# Minibinder variants against UPF0311 protein SAMN02982922_5058

The target was UPF0311 protein SAMN02982922_5058 from Pseudomonadota.

Target sequence: MKAPELEFAMQVTLRLKRPRLEVPDLPVGGSRLGVAVESGHFEGPNIRGEVIPGGGEWPHVRTDGVFCFDARYHMREEDGTLIYLQNRGYRHASPEVMERLYALRPGDLVDPSEYYFRCTPTFETAPGKHDWLSRHVFIGMGERMEEGNRITYYKVL

Starting binder sequence: MTVREVLREYDDPARPFNSYEQVRKLLEALRRDPGNPFAGMTESELAKALTYMSPDERRAFLRALAQ

Predicted structure:
Amino acid sequence: MKAPELEFAMQVTLRLKRPRLEVPDLPVGGSRLGVAVESGHFEGPNIRGEVIPGGGEWPHVRTDGVFCFDARYHMREEDGTLIYLQNRGYRHASPEVMERLYALRPGDLVDPSEYYFRCTPTFETAPGKHDWLSRHVFIGMGERMEEGNRITYYKVL
Amino acid sequence: MTVREVLREYDDPARPFNSYEQVRKLLEALRRDPGNPFAGMTESELAKALTYMSPDERRAFLRALAQ
């Protein structure tokens, strides 16, 4: 069996609201972070629109330093269709790169090849033009910036 | 690549934007076009401008760069 092909679906850019909250020293180890999604937008060949404020990212940072990404937010397509997203994944790199990602300032870029940022989103939407979102498996590739994240989603064919 | 050639890549909604790669391509194109009003922009300034603009804002900005 060959590896599945991937088809570009959309790219989502999120602006996050500071400050980031932290619940430290969890009994299971590590910490839980929380940060609100302030705004965002998305675009792909068959879909475009805006991210609705009020969602968030609640990552778990494990004791081995792995950033277990966990985000939930709503998106509104230009045609008015509401889409619920839940996105989970992992971000990790060498301690040096992780420190640079922690210390980002506006306009700083870190080469995405220096870190692992991959995720598996799920989408929910009503039957209609965009229900292909709830009928496929997706993977995401993330780019971390100071003001938020950009995630590129691919449909698994 | 020229600024106009980089812009054709940005104008295609079927292609994902890669902030790191495309900021570098645009910087290189601007270095070859000293008459461009934006030729003096730093990597950081371009990154801020391109990374968080909406798709429509980004297209408008890039068209201005090409003029």

All structures and binding outcomes here were predicted computationally, not measured.

## P16E, Y20R and A47N

In the starting binder, loop residue P16 rested on target F8 and T152, Y20 in helix 2 on target L109, D111 and P112, and A47 in helix 3 on target G107 and L109. Replacing all three was predicted to be strongly deleterious, and the starting binder remained the working design. No reliable pose emerged. Charged or polar groups may have suited these largely nonpolar contacts poorly, though no single mutation could be blamed.

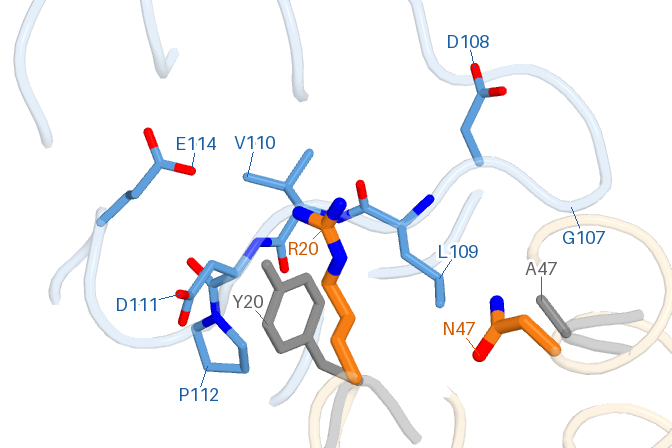
Y20R and A47N near target G107, L109, D111 and P112, overlaid on the earlier pose, with old side chains gray, new ones orange and target residues blue. In every panel, a dashed line is a polar contact in that particular model; a bond that most other predictions lack is treated as absent in the text.

## T51I

Binder T51, in helix 3, lay against target M145 and hydrogen-bonded through its backbone to target R150. Isoleucine came out far behind in the prediction and was dropped. The model could not place the binder with confidence, perhaps because the site lacked room for a larger side chain or favored a hydroxyl.

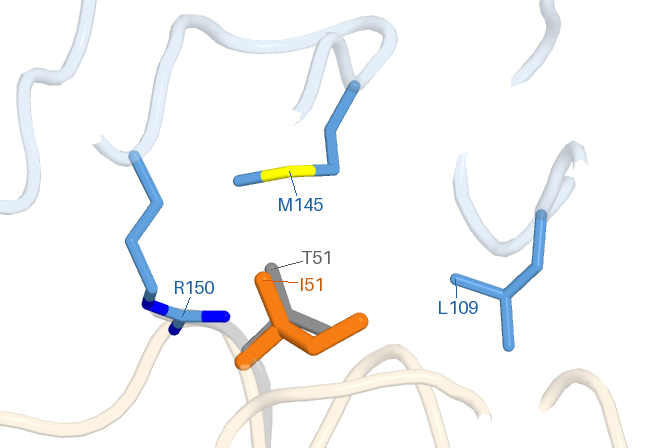
T51I overlaid on the earlier pose, with target L109, M145 and R150.

## R15S, Y20E and Y52F

Binder loop residue R15 grazed target F8, while Y20 covered target L109, D111 and P112. Binder Y52, in the loop after helix 3, contacted target T13, R15, M145 and E147 and hydrogen-bonded to the backbone of E147 and G148. The variant was predicted to bind much worse and was discarded. Its pose was uncertain. Removing the Y52 hydroxyl and placing a negative charge near target D111 were both plausible causes.

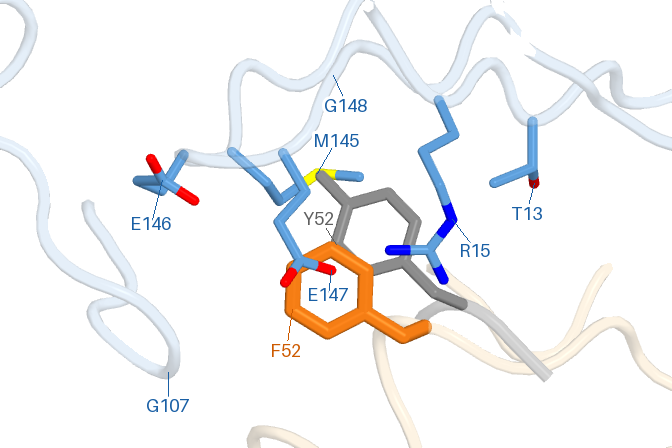
Y52F overlaid on the earlier pose, with target T13, R15, M145, E147 and G148.

## K48L and T51L

In binder helix 3, K48 leaned on target P106 and G107, and T51 on target M145. The double leucine variant underperformed badly in silico and was not kept. It had no dependable pose. Together with T51I, this suggested that position 51 disliked larger hydrophobic residues, although K48L may also have contributed.

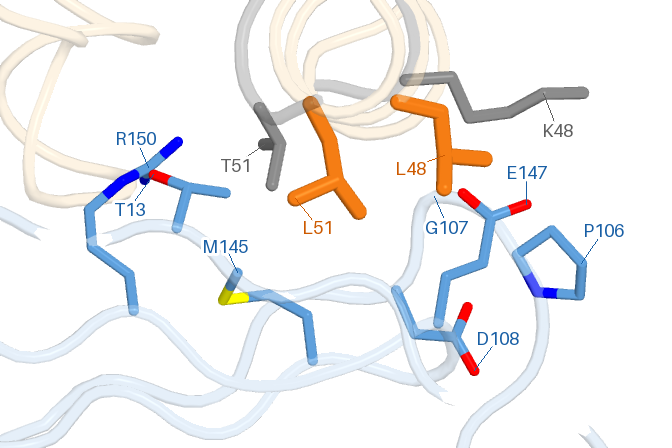
T51L and K48L overlaid on the earlier pose, with target P106, G107, M145 and R150.

## P16H and A47T

These mutations replaced binder P16, against target F8 and T152, and binder A47, against target G107 and L109. The pair was predicted to be very harmful, so the working design stayed the same. No trustworthy binding arrangement was found. Histidine may have loosened a loop stiffened by proline, or threonine may have crowded the alanine's site.

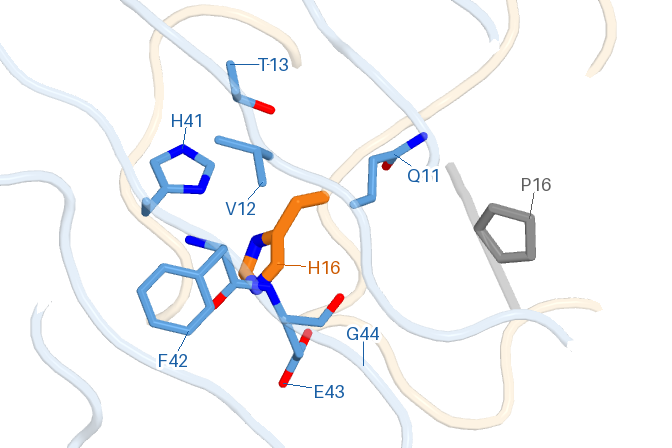
P16H overlaid on the earlier pose, with target Q11, T13, H41 and E43.

## S19L

Binder S19, in helix 2, formed hydrogen bonds with target E143 and R150. Leucine was predicted to bind better, and this variant became the working design. L19 nestled against target L109 and M145 while its backbone bonded to E143, though binder Y52 lost contact with target T13. Covering the hydrophobic patch was probably worth more than the serine's polar contacts.

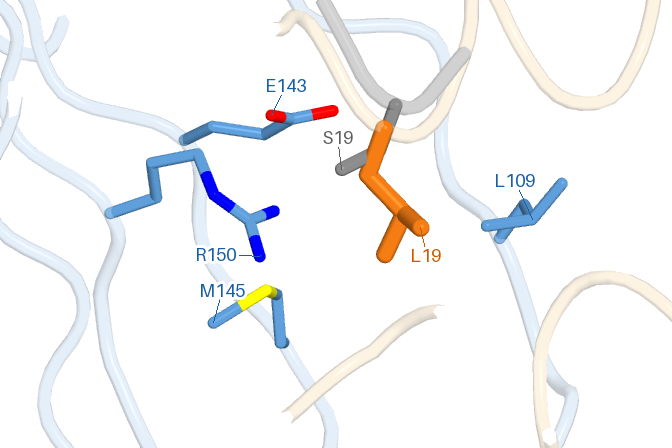
S19L with target L109, E143, M145 and R150.

## P16L

Binder P16, the loop residue that had lain against target F8 and T152, was now changed on its own. Leucine came out far behind in the prediction and was rejected. The pose could not be assigned confidently. Since leucine is also nonpolar, the compact shape or backbone restraint of proline seemed to be what mattered.

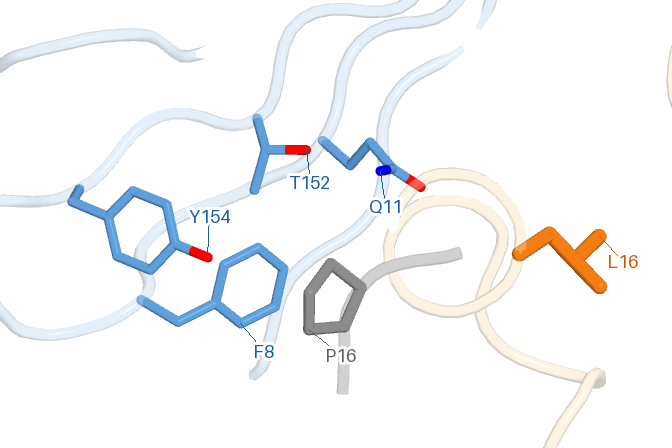
P16L overlaid on the earlier pose, with target F8, Q11, T152 and Y154.

## E43Q and K48R

In binder helix 3, E43 touched target L109 and K48 touched target P106. The two mutations together were predicted to be beneficial and were carried forward. Binder Q43 only brushed target G107, binder R48 kept the P106 contact, and binder N18 now met target P112. Removing a negative charge near the acidic target residues D108 and D111 may have helped, but the contacts offered no clear explanation.

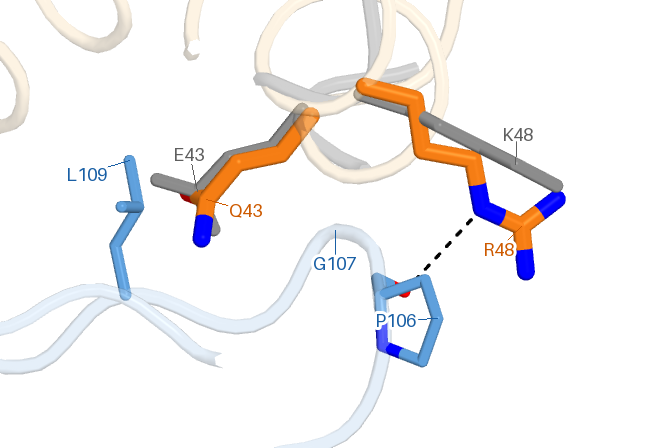
K48R and E43Q with target P106, G107 and L109.

## Y20R and M53F

Binder Y20 sat on target L109, D111 and P112, with a backbone hydrogen bond to target E143. The backbone of binder loop residue M53 bonded to target H41. This variant underperformed severely in silico and was set aside. No convincing pose was obtained. The loss of the tyrosine ring was again a suspect, but so was the bulky phenylalanine at position 53.

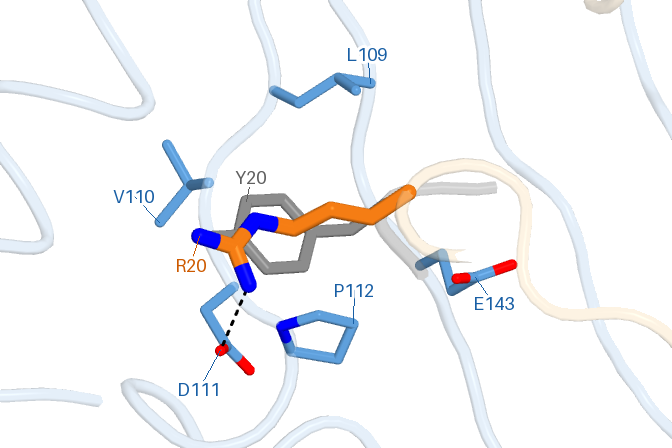
Y20R with target L109, V110, D111, P112 and E143.

## P13L and P55R

Binder loop residue P13 contacted target E43, and P55 in helix 4 contacted target H41 and E43. The variant was predicted to bind worse and was not adopted. Binder L13 made no lasting contact, while R55 formed a salt bridge with target E78 but lay against the like-charged target R48.

Other binder contacts shifted. R48 and R58 gained salt bridges to target E147 and E43, respectively, but D56 lost its bridge to target R48, and Y52 and M53 lost hydrogen bonds to target E147 and H41. The new charge pairs apparently did not make up for the disruption.

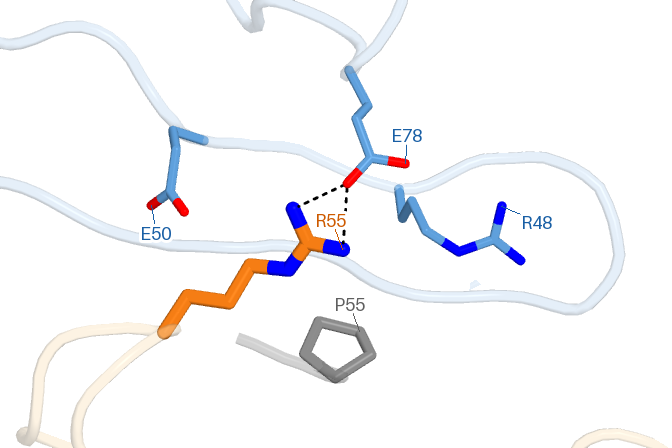
P55R with target R48, E50 and E78, the old binder overlaid on the new pose.

## A47Q

Binder A47 presented its methyl group from helix 3 to target G107 and L109. Glutamine was predicted to be highly deleterious, and alanine was retained. Q47 kept those contacts and added a hydrogen bond to the G107 backbone. However, binder N18 left target P112, and binder L19 and Y20 lost their backbone bonds to target E143. The longer side chain probably nudged the binder out of position, costing more than it gained locally.

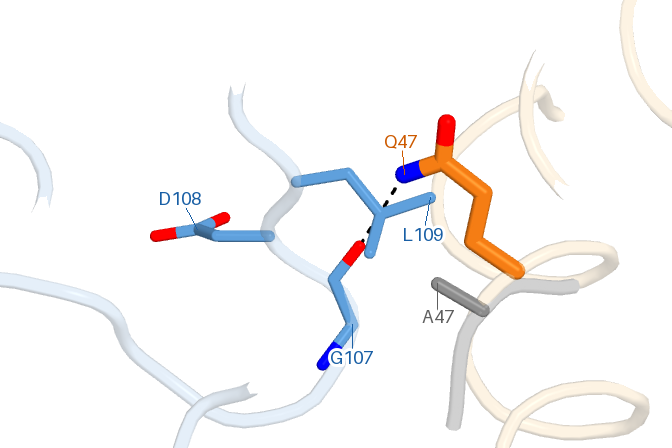
A47Q with target G107, D108 and L109.

## T51S

Binder T51 rested against target M145 in the working design. Serine, which lacks only its methyl group, came out ahead in the prediction and was kept. The backbones of binder S51 and L50 both hydrogen-bonded to target R150. Given the isoleucine and leucine results, a smaller side chain likely let the end of helix 3 settle more comfortably against the target.

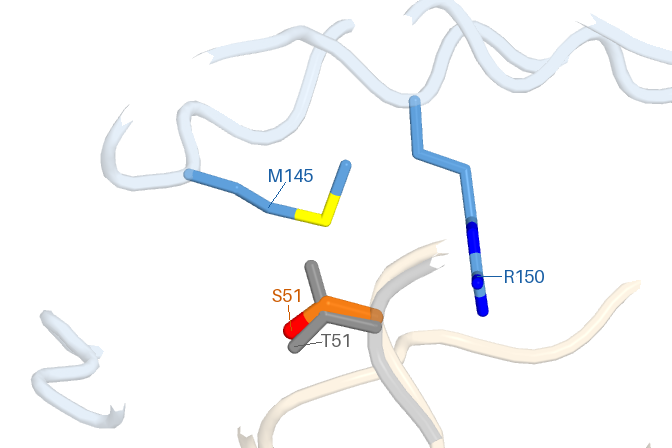
T51S with target M145 and R150.

## L19T, A47Y and M53L

Binder L19 contacted target L109, M145 and R150, and A47 contacted target G107 and L109. The backbones of binder L19 and M53 bonded to target E143 and H41, respectively. The triple variant was predicted to bind far worse and was abandoned. It yielded no credible pose. Shrinking L19 and enlarging A47 both ran against earlier single-mutation results, but their effects could not be separated from each other or from M53L.

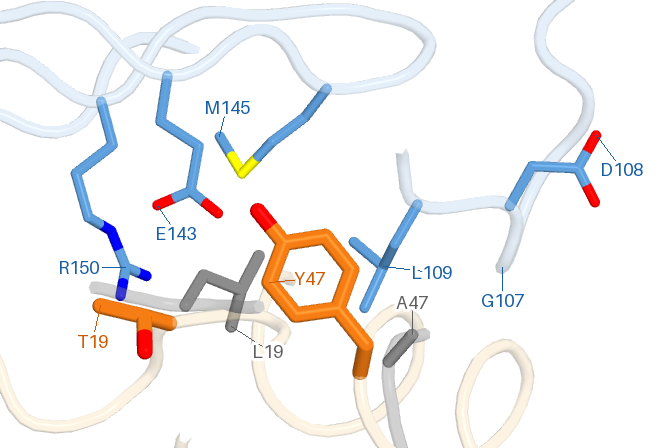
L19T and A47Y overlaid on the earlier pose, with target G107, L109, E143 and M145.

## N18S and M53A

Binder N18, just before helix 2, touched target P112, while binder M53 bonded to target H41 through its backbone. This variant outperformed the working design in silico and replaced it. S18 hydrogen-bonded to target E143, and A53 stayed in light contact with H41. Binder P16 shifted from target T152 to Q11, L19 left target R150, and Y20 left target L109. The new serine bond was a plausible benefit, although trimming the methionine could also have helped.

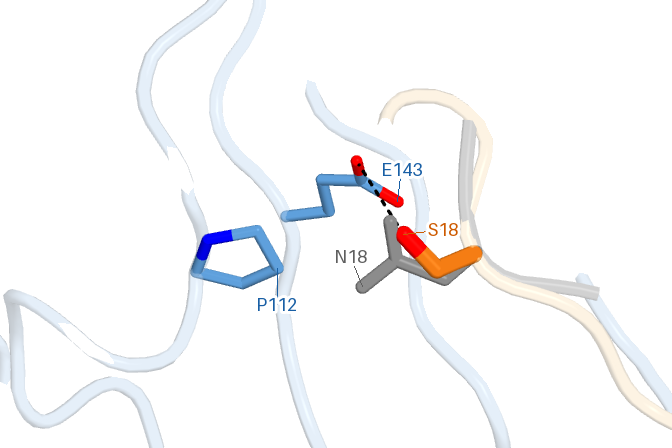
N18S with target P112 and E143.

## Q22L, R31A and E45D

Binder Q22 and R31 in helix 2 and E45 in helix 3 had no persistent contact with the target. Changing them together was predicted to be helpful, and all three mutations entered the working design. The new residues also stayed off the target, but binder R48 gained a hydrogen bond to the backbone of target P106. Any benefit was presumably indirect, perhaps through the binder's own fold.

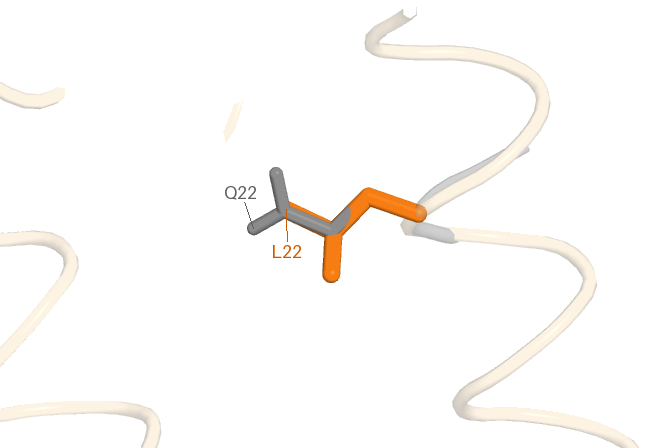
Q22L, with no target residue near enough to be drawn.

## P13Q and A53Q

Binder P13 lay on target E43, and the backbone of binder A53 was now hydrogen-bonded to target H41. The double glutamine variant came out behind in the prediction and was dropped. Q13 only skimmed target F8, E43, G44 and P45, and Q53 only skimmed H41. Binder S18 lost its bond to target E143 and F17 left target R150, while P16, L19 and Y20 returned to earlier contacts. Losing the proline may have relaxed the loop, though A53Q could have shared the blame.

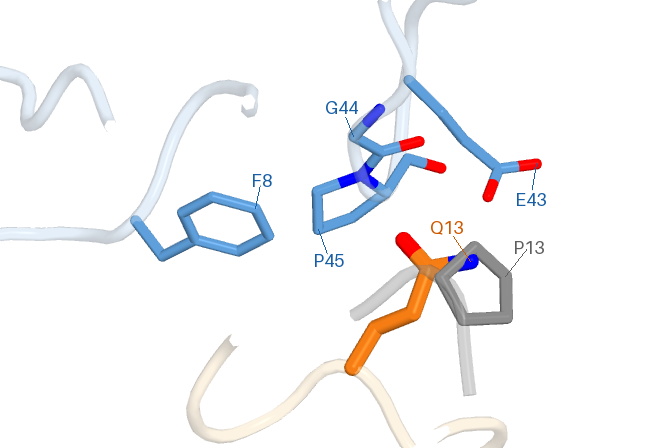
P13Q with target F8, E43, G44 and P45.

## R15L, A47V and R59Y

Binder R15 lightly touched target F8 and Q11, and A47 sat on target G107 and L109. Binder R59, in helix 4, formed a salt bridge with target E43 close to the like-charged target R48. The combination was predicted to be strongly harmful and was not kept.

L15 still grazed F8, V47 kept the alanine's partners, and Y59 replaced the salt bridge with a hydrogen bond and packing against E43. Binder Q43 gained contacts with target G107 and L109, but binder R48 lost its bond to target P106, S51 left target M145, and Y52 left target L14. Valine may have displaced helix 3, and the lost charge pair may have added to the cost.

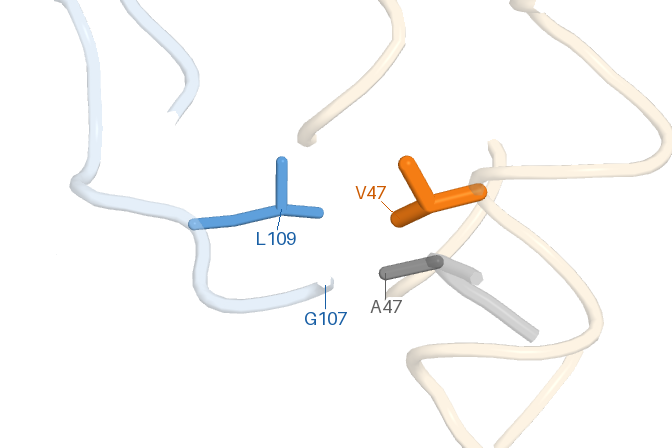
A47V with target G107 and L109.

## R48M and P55D

Binder R48 packed against target P106 and hydrogen-bonded to its backbone, while binder P55 lay on target H41 and E43. The variant underperformed in silico, leaving the working design unchanged. M48 preserved the packing without the hydrogen bond, and D55 brought a negative charge up to target E43. Binder S51 and S54 also lost packing against target M145 and H41, respectively. Either the missing bond or charge repulsion could have accounted for the result.

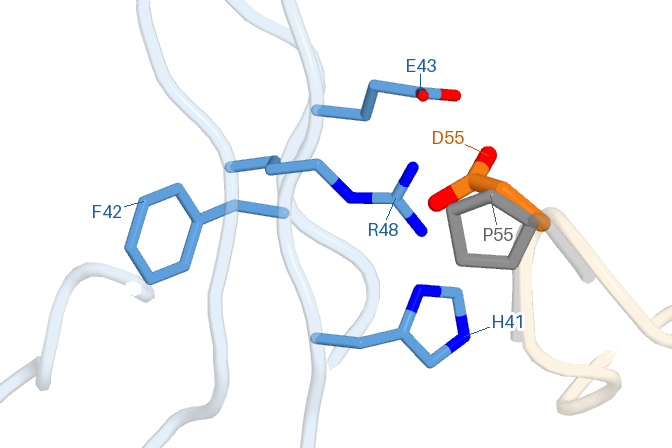
P55D with target H41, F42, E43 and R48.

## R15K and P16Y

Binder R15 brushed target F8 and Q11, and binder P16 rested on the same pair. This variant was predicted to bind much worse and was discarded. K15 made no stable contact, and Y16 lay on target T152 and Y154 instead. Binder P13, F17 and S18 lost their interactions with target E43, R150 and E143, respectively. As P16L had suggested, replacing the proline probably disturbed the whole loop, although R15K was not tested alone.

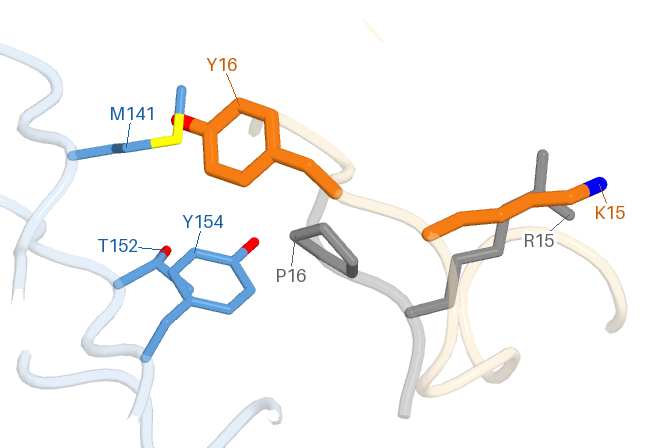
P16Y and R15K with target M141, T152 and Y154, the old binder overlaid on the new pose.

## Final design

The best design overall carried N18S, S19L, Q22L, R31A, E43Q, E45D, K48R, T51S and M53A. It was predicted to bind far better than the starting binder, with a confidently modelled interface.

Final binder sequence: MTVREVLREYDDPARPFSLYELVRKLLEALARDPGNPFAGMTQSDLARALSYASPDERRAFLRALAQ

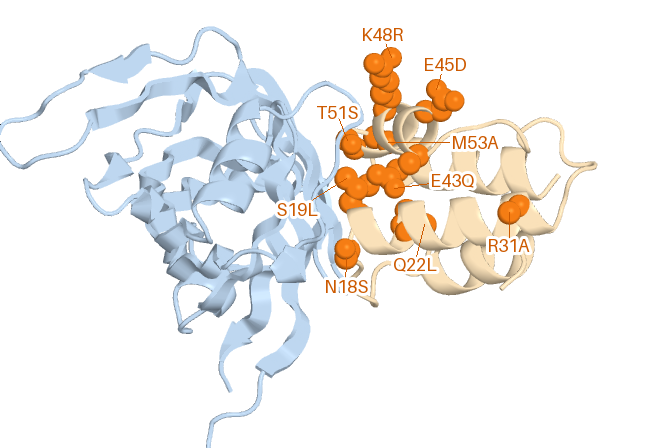
The final complex, with the target pale blue, the binder pale orange and side chains that differ from the start as orange spheres.

## What the predictions favored for this target

Around target G107, L109 and M145, the predictions favored a hydrophobic leucine at binder position 19, with small residues nearby: alanine at 47 and serine at 51. Single mutations supported each choice, as they did proline at 16 against target F8 and Q11. Enlarging any of positions 16, 47 and 51 was consistently unfavorable, even when the new side chain added a hydrogen bond.

The other preferences rested on combined mutations and were less certain. Binder Y20 supplied an aromatic ring over target V110, D111 and P112, and Y52 reached target L14, R15 and M145 while hydrogen-bonding to the E146–G148 loop. Serine at binder position 18 suited target E143, and arginine at 48 suited the backbone of target P106. Alanine sufficed at binder position 53, whose backbone bonded to target H41.

At the charged edge of the site, the predictions favored keeping binder P13 and P55 against target E43, with binder D56 paired to target R48 and binder R59 to target E43. Variants with a charge at binder position 20 or 55 all came out behind in the prediction, so charges there appeared best avoided.